# Substitutions in a minibinder against a phage-related tail protein

The target was a phage-related tail protein from Pseudomonadota.

Target sequence: MTPTFSPAIPLDQPIARGEQTITDLKVRKPGAGELRGLKLTDVLQLDVTALATLLPRISSPTLTTADVNAMDPADLLAVGQEVQVFFLPKAQREADFPTA

Starting binder sequence: MSYRERLRELLKFVLENADELVEAVGLEDKGELREAAEELLRKVSEDSKGAIAELLSKGFSIEFNKLLVYGNYFYRKYKERFFRRR

The predicted pose of the binder on its target:
Amino acid sequence: MTPTFSPAIPLDQPIARGEQTITDLKVRKPGAGELRGLKLTDVLQLDVTALATLLPRISSPTLTTADVNAMDPADLLAVGQEVQVFFLPKAQREADFPTA
Amino acid sequence: MSYRERLRELLKFVLENADELVEAVGLEDKGELREAAEELLRKVSEDSKGAIAELLSKGFSIEFNKLLVYGNYFYRKYKERFFRRR
Repeated sequence: MTPTFSPAIPLDQPIARGEQTITDLKVRKPGAGELRGLKLTDVLQLDVTALATLLPRISSPTLTTADVNAMDPADLLAVGQEVQVFFLPKAQREADFPTA
Repeated sequence: MSYRERLRELLKFVLENADELVEAVGLEDKGELREAAEELLRKVSEDSKGAIAELLSKGFSIEFNKLLVYGNYFYRKYKERFFRRR
């Protein structure tokens, strides 16, 4: 599979937009074009403006900027953390971590 | 389970494994990172809307963001491997 989507991210506050209610969200790894106009540091720091620009480009179902701006902050943090996973260095992703 | 409950579990995992996470990721200032995680855990337990809004408005340090991202990644990774154990 070429596109890699995150696991489904359940939303504590479903996003209502008229005819639809979105209860779960997936995000895919952004390409360089989808990062155009964005600072990667802002995305990694969960800047709300950066996420409101990026998430409409990579979310499934597709969100609008208004949808992102209206998200519950907890849900936005959860989705942003899934975006951050895409940018983990390969060596660190492959490290084993013993469970205590 | 709500995200607030998942965040509490993540923060507990991070605190229980802080030494290992800091070493695995190569983070600095473990004491400051532990204090930040403890403060967030307290805020989530008392007023999760305020704590999360504050975090988003102020931003996390790069080091704390790394701690949470890797903590979440490893927590999920091990939970998926052993989901039938409990």

All structures and binding effects described here were computed, and none was measured.

## A53Y + F74M

The A53Y + F74M mutant outperformed the starting sequence in predicted binding and became the parent sequence. The starting binder had no reliable placement on the target. In the mutant, M74 in helix 4 packed against target F97, a pairing suited to methionine's flexible, nonpolar chain, while Y53 in helix 3 made no consistent contact. Neither substitution could be credited alone.

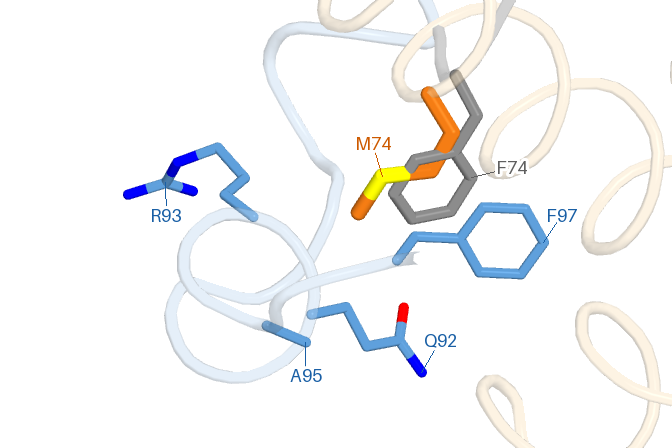
F74M near target Q92, R93, A95 and F97, with the old side chain gray, the new one orange and target residues blue. These views use one predicted model apiece and draw its polar contacts as dashes; some don't hold up in repeat predictions, and the text doesn't count them.

## Y3V

For Y3V, predicted binding held, and the parent sequence was kept. Y3 in helix 1 had packed against target A74, L77, A78 and Q81 and hydrogen-bonded to Q81. The smaller valine packed only against target D12 and A74, keeping the backbone hydrogen bond to D12. A new salt bridge from binder R4 to target D72 may have compensated.

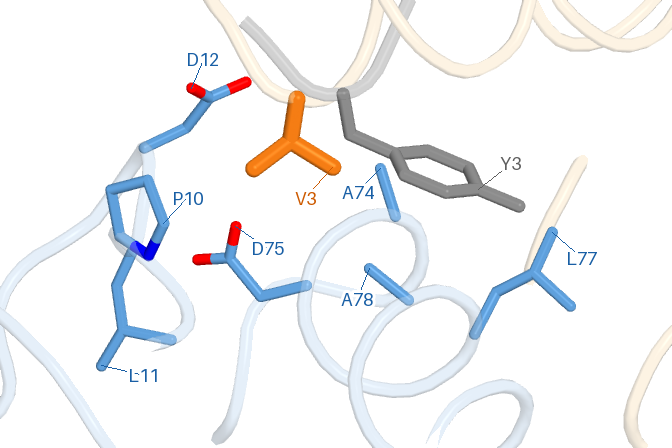
Y3V near target D12, A74, L77 and A78.

## Y70D + Y73I

All told, the Y70D + Y73I mutant was predicted to bind far more weakly. Both helix 4 tyrosines had packed against target L88, with Y70 also reaching Q92 and Y73 lying against R93 and hydrogen-bonding to its backbone. The mutant could not be placed reliably, perhaps because neither a short acid nor isoleucine could replace a broad ring over leucine.

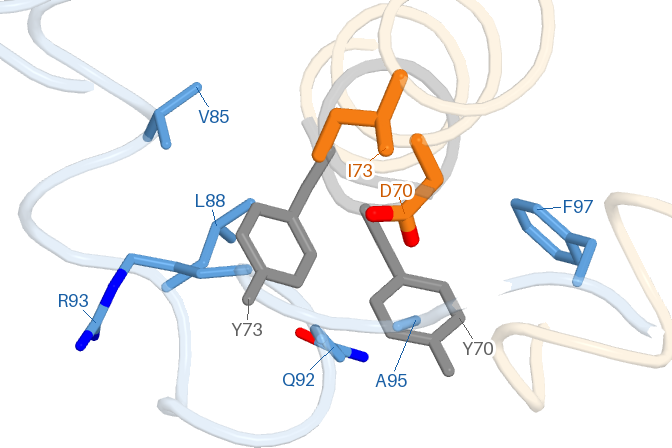
Y70D + Y73I near target L88, Q92 and R93.

## R6W

Once R6W was made, the modelled interaction was severely undermined. R6 in helix 1 had packed against target P10, and with tryptophan no dependable binding arrangement emerged. The site may suit arginine's long, flexible chain better than a rigid ring system.

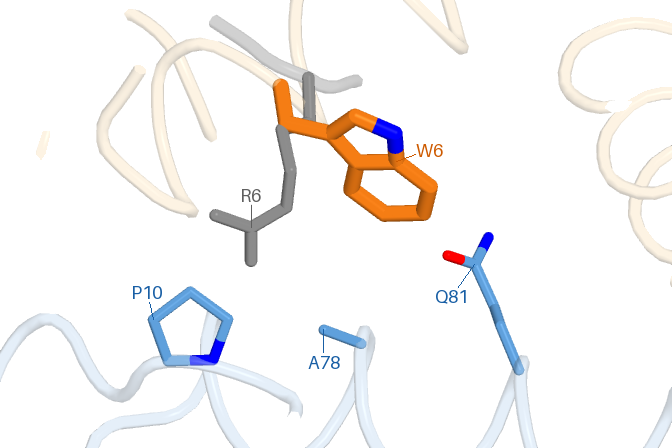
R6W near target P10, A78 and Q81.

## V25T + I52W

The V25T + I52W mutant underperformed the parent sequence in predicted binding. Position 25 only grazed target Q92 before and after, and W52 in helix 3 met the same target residues as isoleucine: P73, A74 and L77. Binder Y3 lost its packing on target Q81, and binder L56 on target L77, suggesting that the added bulk displaced neighbors. New salt bridges from binder R4 did not make up the difference.

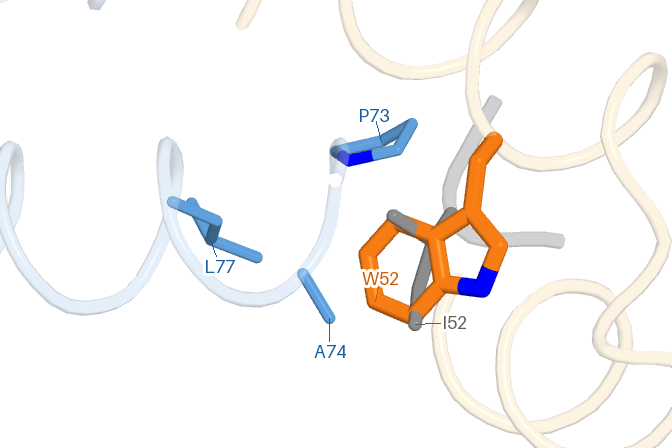
I52W near target P73, A74 and L77.

## D47V

With D47V, predicted binding improved, and the mutant became the parent sequence. Neither side chain at this loop position contacted the target consistently, so the effect was probably indirect. Binder K49 gained salt bridges to target D12 and D72, while binder I52 and L56 lost contact with target P73. Removing a negative charge may have eased the approach to this acidic patch.

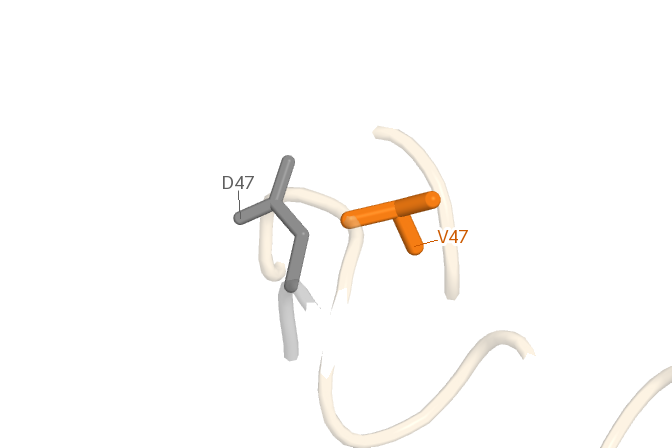
D47V, with no target residue close enough to be drawn.

## G50H + N72L

Overall, the G50H + N72L mutant was predicted to bind more strongly and was carried forward. Position 50 in helix 3 hardly reached target P73 in either form. In helix 4, N72 had only brushed target Q81, E82 and V85, whereas leucine packed against Q81 and V85. This nonpolar contact was a plausible source of the gain, although N72L was not tested alone.

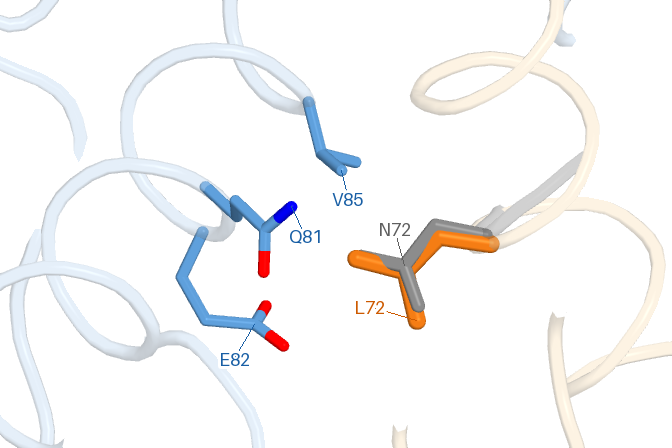
N72L near target Q81, E82 and V85.

## F13Q + L56S

After F13Q + L56S, the predicted interaction was greatly weakened. Binder F13 in helix 1 had packed against target F97, and binder L56 in helix 3 against target L77. Both hydrophobic side chains became polar, and either change could explain why the mutant lacked a credible placement.

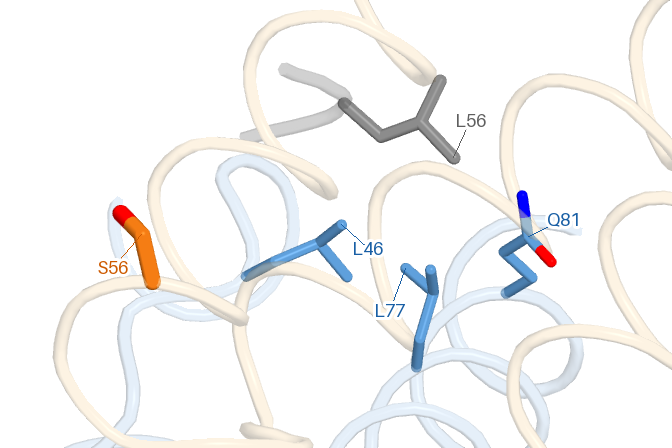
L56S near target L46, L77 and Q81, with the mutant laid onto the parent's pose.

## Y3N + R76N

The Y3N + R76N mutant fell far below the parent sequence in predicted binding. R76 in helix 4 had packed against target P7 and formed a salt bridge with E82; the shorter, neutral asparagine kept neither contact. N3 gained hydrogen bonds to target D75 and the P10 backbone but lost L77 and Q81. The binder shifted, and its R6 left target P10, so the new bonds apparently did not replace what was lost.

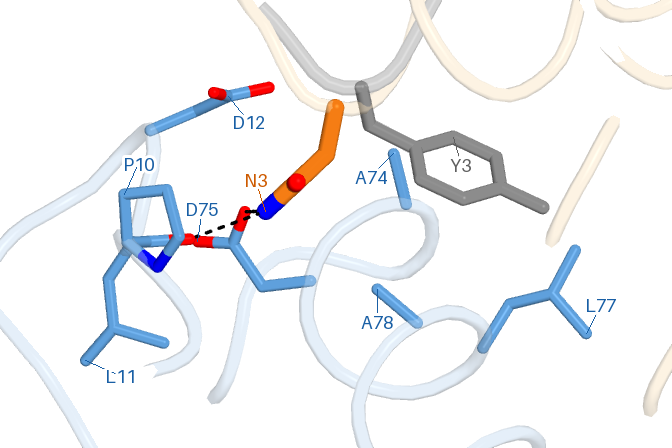
Y3N near target P10, D12, D75 and L77.

## Y3I + Y53W

For Y3I + Y53W, predicted binding worsened sharply. By this stage binder Y53 packed against target L46, V48, L76 and L77 and hydrogen-bonded to the L46 backbone. Tryptophan, lacking the hydroxyl, lost that bond and the packing on L46 and L77, though it gained target P73. I3 gave up target L77 and Q81 while gaining P10 and D75. Either loss may have contributed.

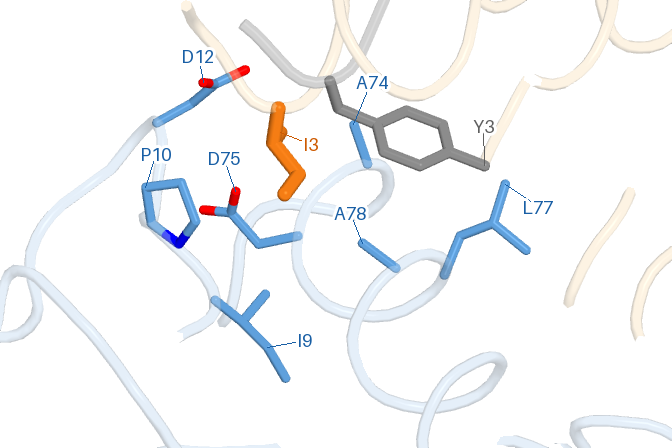
Y3I near target P10, D12, A74, D75 and L77.

## R6V + F13I

Taken together, R6V + F13I gave much weaker predicted binding. Binder R6 had packed against target P10 and hydrogen-bonded to its backbone, while binder F13 lay against target F97. The mutant had no reliable placement. Valine lacked arginine's reach and polar tip, and isoleucine lacked the aromatic ring, but their effects could not be separated.

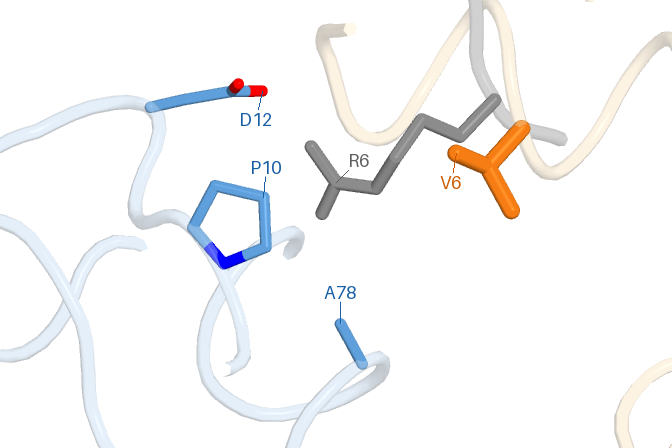
R6V near target P10, D12 and A78.

## Y3F + V69A

Once Y3F + V69A was introduced, the modelled interaction was severely undermined. Binder F3 kept target A74 and L77 but lost A78 and the hydrogen bonds to D12 and Q81. In helix 4, V69 had packed against target Q84, V85 and L88, and alanine no longer reached L88. Binder R6 also left target P10, suggesting a wider loosening.

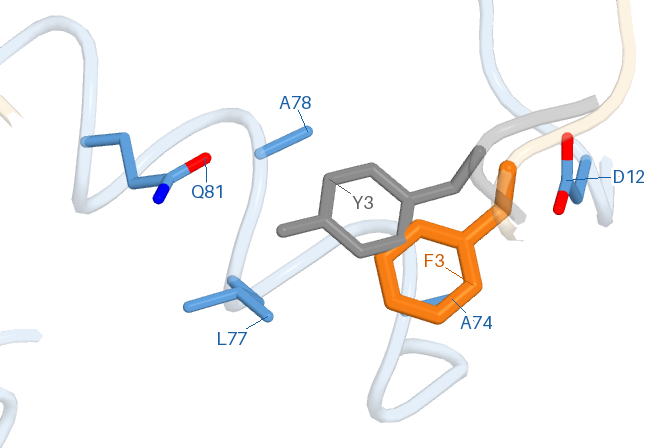
Y3F near target D12, A74, L77, A78 and Q81.

## L21Y + Y70E

The L21Y + Y70E mutant greatly underperformed the parent sequence in predicted binding. Binder L21 in helix 1 had packed against target F97, and binder Y70 against target L88 and Q92. No trustworthy placement remained. As with Y70D, an acid may have suited the leucine surface poorly, though crowding by Y21 was also possible.

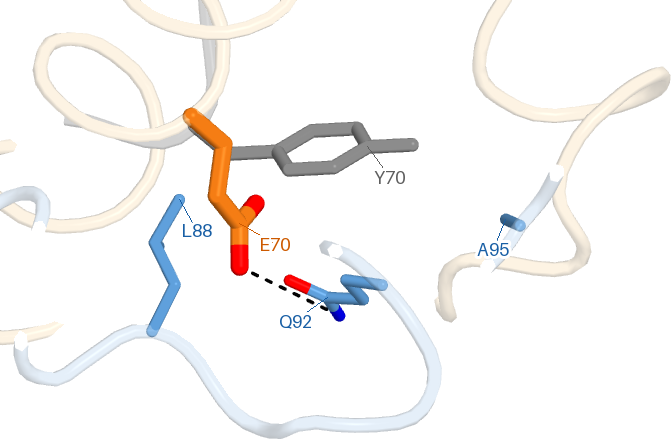
Y70E near target L88, Q92 and A95.

## M1S + M74R

With M1S + M74R, predicted binding improved, giving a new parent sequence. Binder R74 kept methionine's packing against target F97 and added D96. Arginine plausibly suited this spot by offering a long aliphatic stem and a positive charge near an acid, although no salt bridge was seen. The terminal S1 only grazed target P10 and D12, which M1 had not contacted; its share of the gain was unresolved.

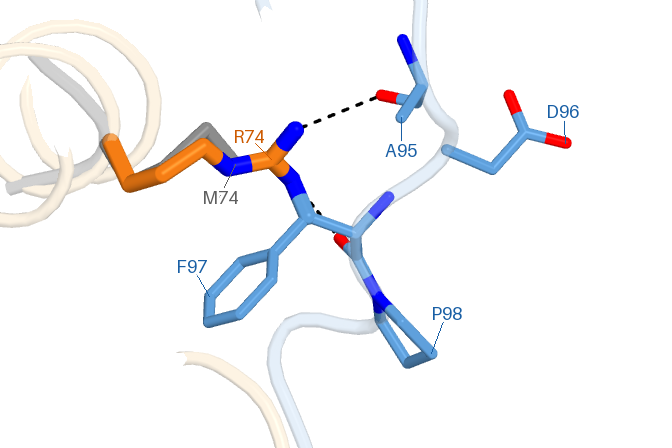
M74R near target D96 and F97.

## Y3F + V69A

On balance, Y3F + V69A in the updated parent sequence was predicted to bind more weakly. Binder F3 again lost target A78 and the hydrogen bonds to D12 and Q81. Binder A69 retained only target Q84, and binder L72 lost target V85. A new salt bridge from binder R6 to target D12 apparently did not offset the thinner packing.

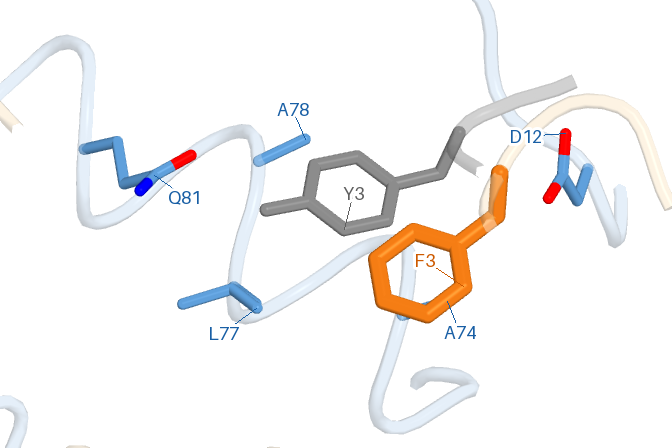
Y3F near target D12, A74, L77, A78 and Q81.

## Y3F + A37V

After Y3F + A37V, the predicted interaction was greatly weakened. Binder F3 lost the same contacts as before, and binder R6 no longer packed against target P10. Position 37 in helix 2 made no consistent target contact in either form. This pointed toward Y3F, although valine could have disturbed the binder's own fold.

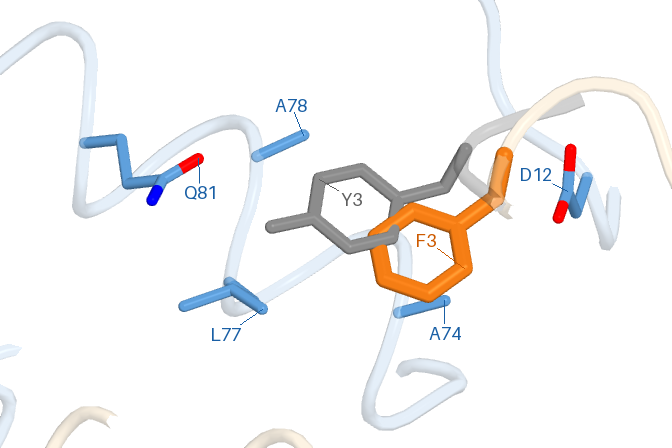
Y3F near target D12, A74, L77, A78 and Q81.

## Y3F + F60Y

The Y3F + F60Y mutant trailed the parent sequence by a wide margin in predicted binding. Loop position 60 made no lasting target contact with either ring. Binder F3 kept its backbone hydrogen bond to target D12 but again lost A78 and Q81. The recurring decline suggested that the tyrosine hydroxyl helped here, but Y3F was never tested alone, and Y3V had shed the same contacts without penalty in an earlier parent.

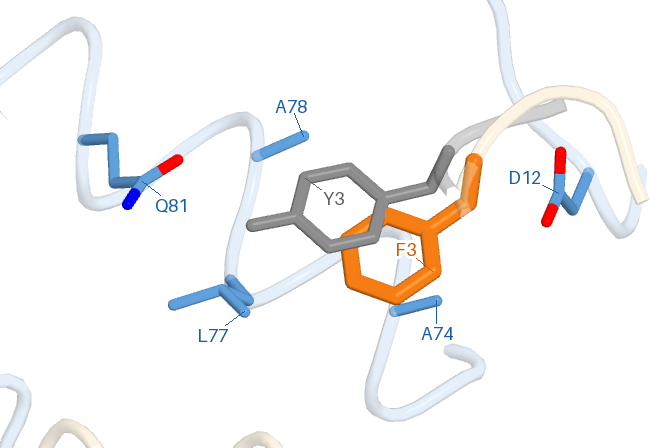
Y3F near target D12, A74, L77, A78 and Q81.

## K49A + I52L

For K49A + I52L, predicted binding held, and the parent sequence was retained. In helix 3, A49 packed against target P73 but gave up lysine's salt bridges to D12 and D72. L52 packed against target L77, which isoleucine had only grazed. Either the salt bridges contributed little or the added packing balanced their loss.

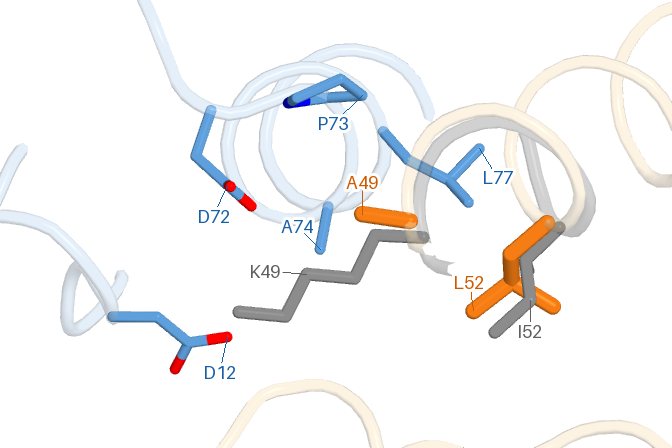
K49A + I52L near target D12, D72, P73, A74 and L77.

## Final design

The best design carried M1S + D47V + G50H + A53Y + N72L + F74R, the last by way of methionine. It was predicted to bind far better than the starting sequence, with a confidently modelled interface.

Final sequence: SSYRERLRELLKFVLENADELVEAVGLEDKGELREAAEELLRKVSEVSKHAIYELLSKGFSIEFNKLLVYGLYRYRKYKERFFRRR

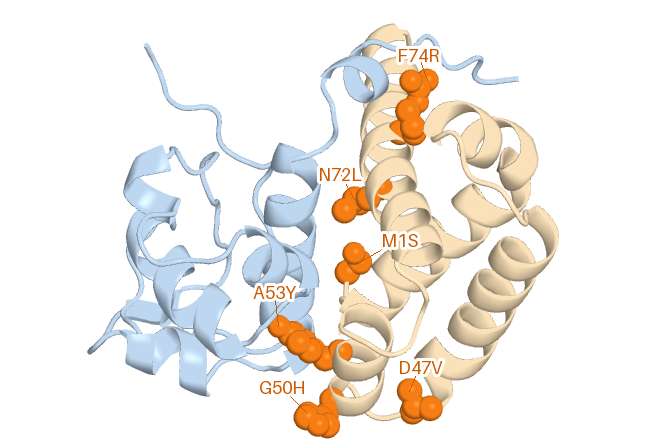
The final complex, with the target pale blue, the binder pale orange and side chains that differ from the start as orange spheres.

## What the predictions favored

The predictions favored nonpolar and aromatic coverage of the target's helices. Binder V69, Y70, L72 and Y73 covered the surface around target V85 and L88, while binder Y53 and L56 packed around target L46 and L77. The tyrosines at binder positions 3, 53 and 73 combined packing with hydrogen bonds, although position 3 tolerated valine in an early parent.

Arginine was favored at binder position 6 against target P10, at 74 beside target D96 and F97, and at 76 opposite target E82. Valine was preferred to aspartate at binder position 47, whereas the K49 salt bridges appeared replaceable.

The clearest substitution to avoid was R6W. Evidence from paired substitutions also argued against acids at binder position 70, tryptophan at 52 or 53, phenylalanine at 3, replacing F13, and shortening the side chains at 56, 69, 73 or 76.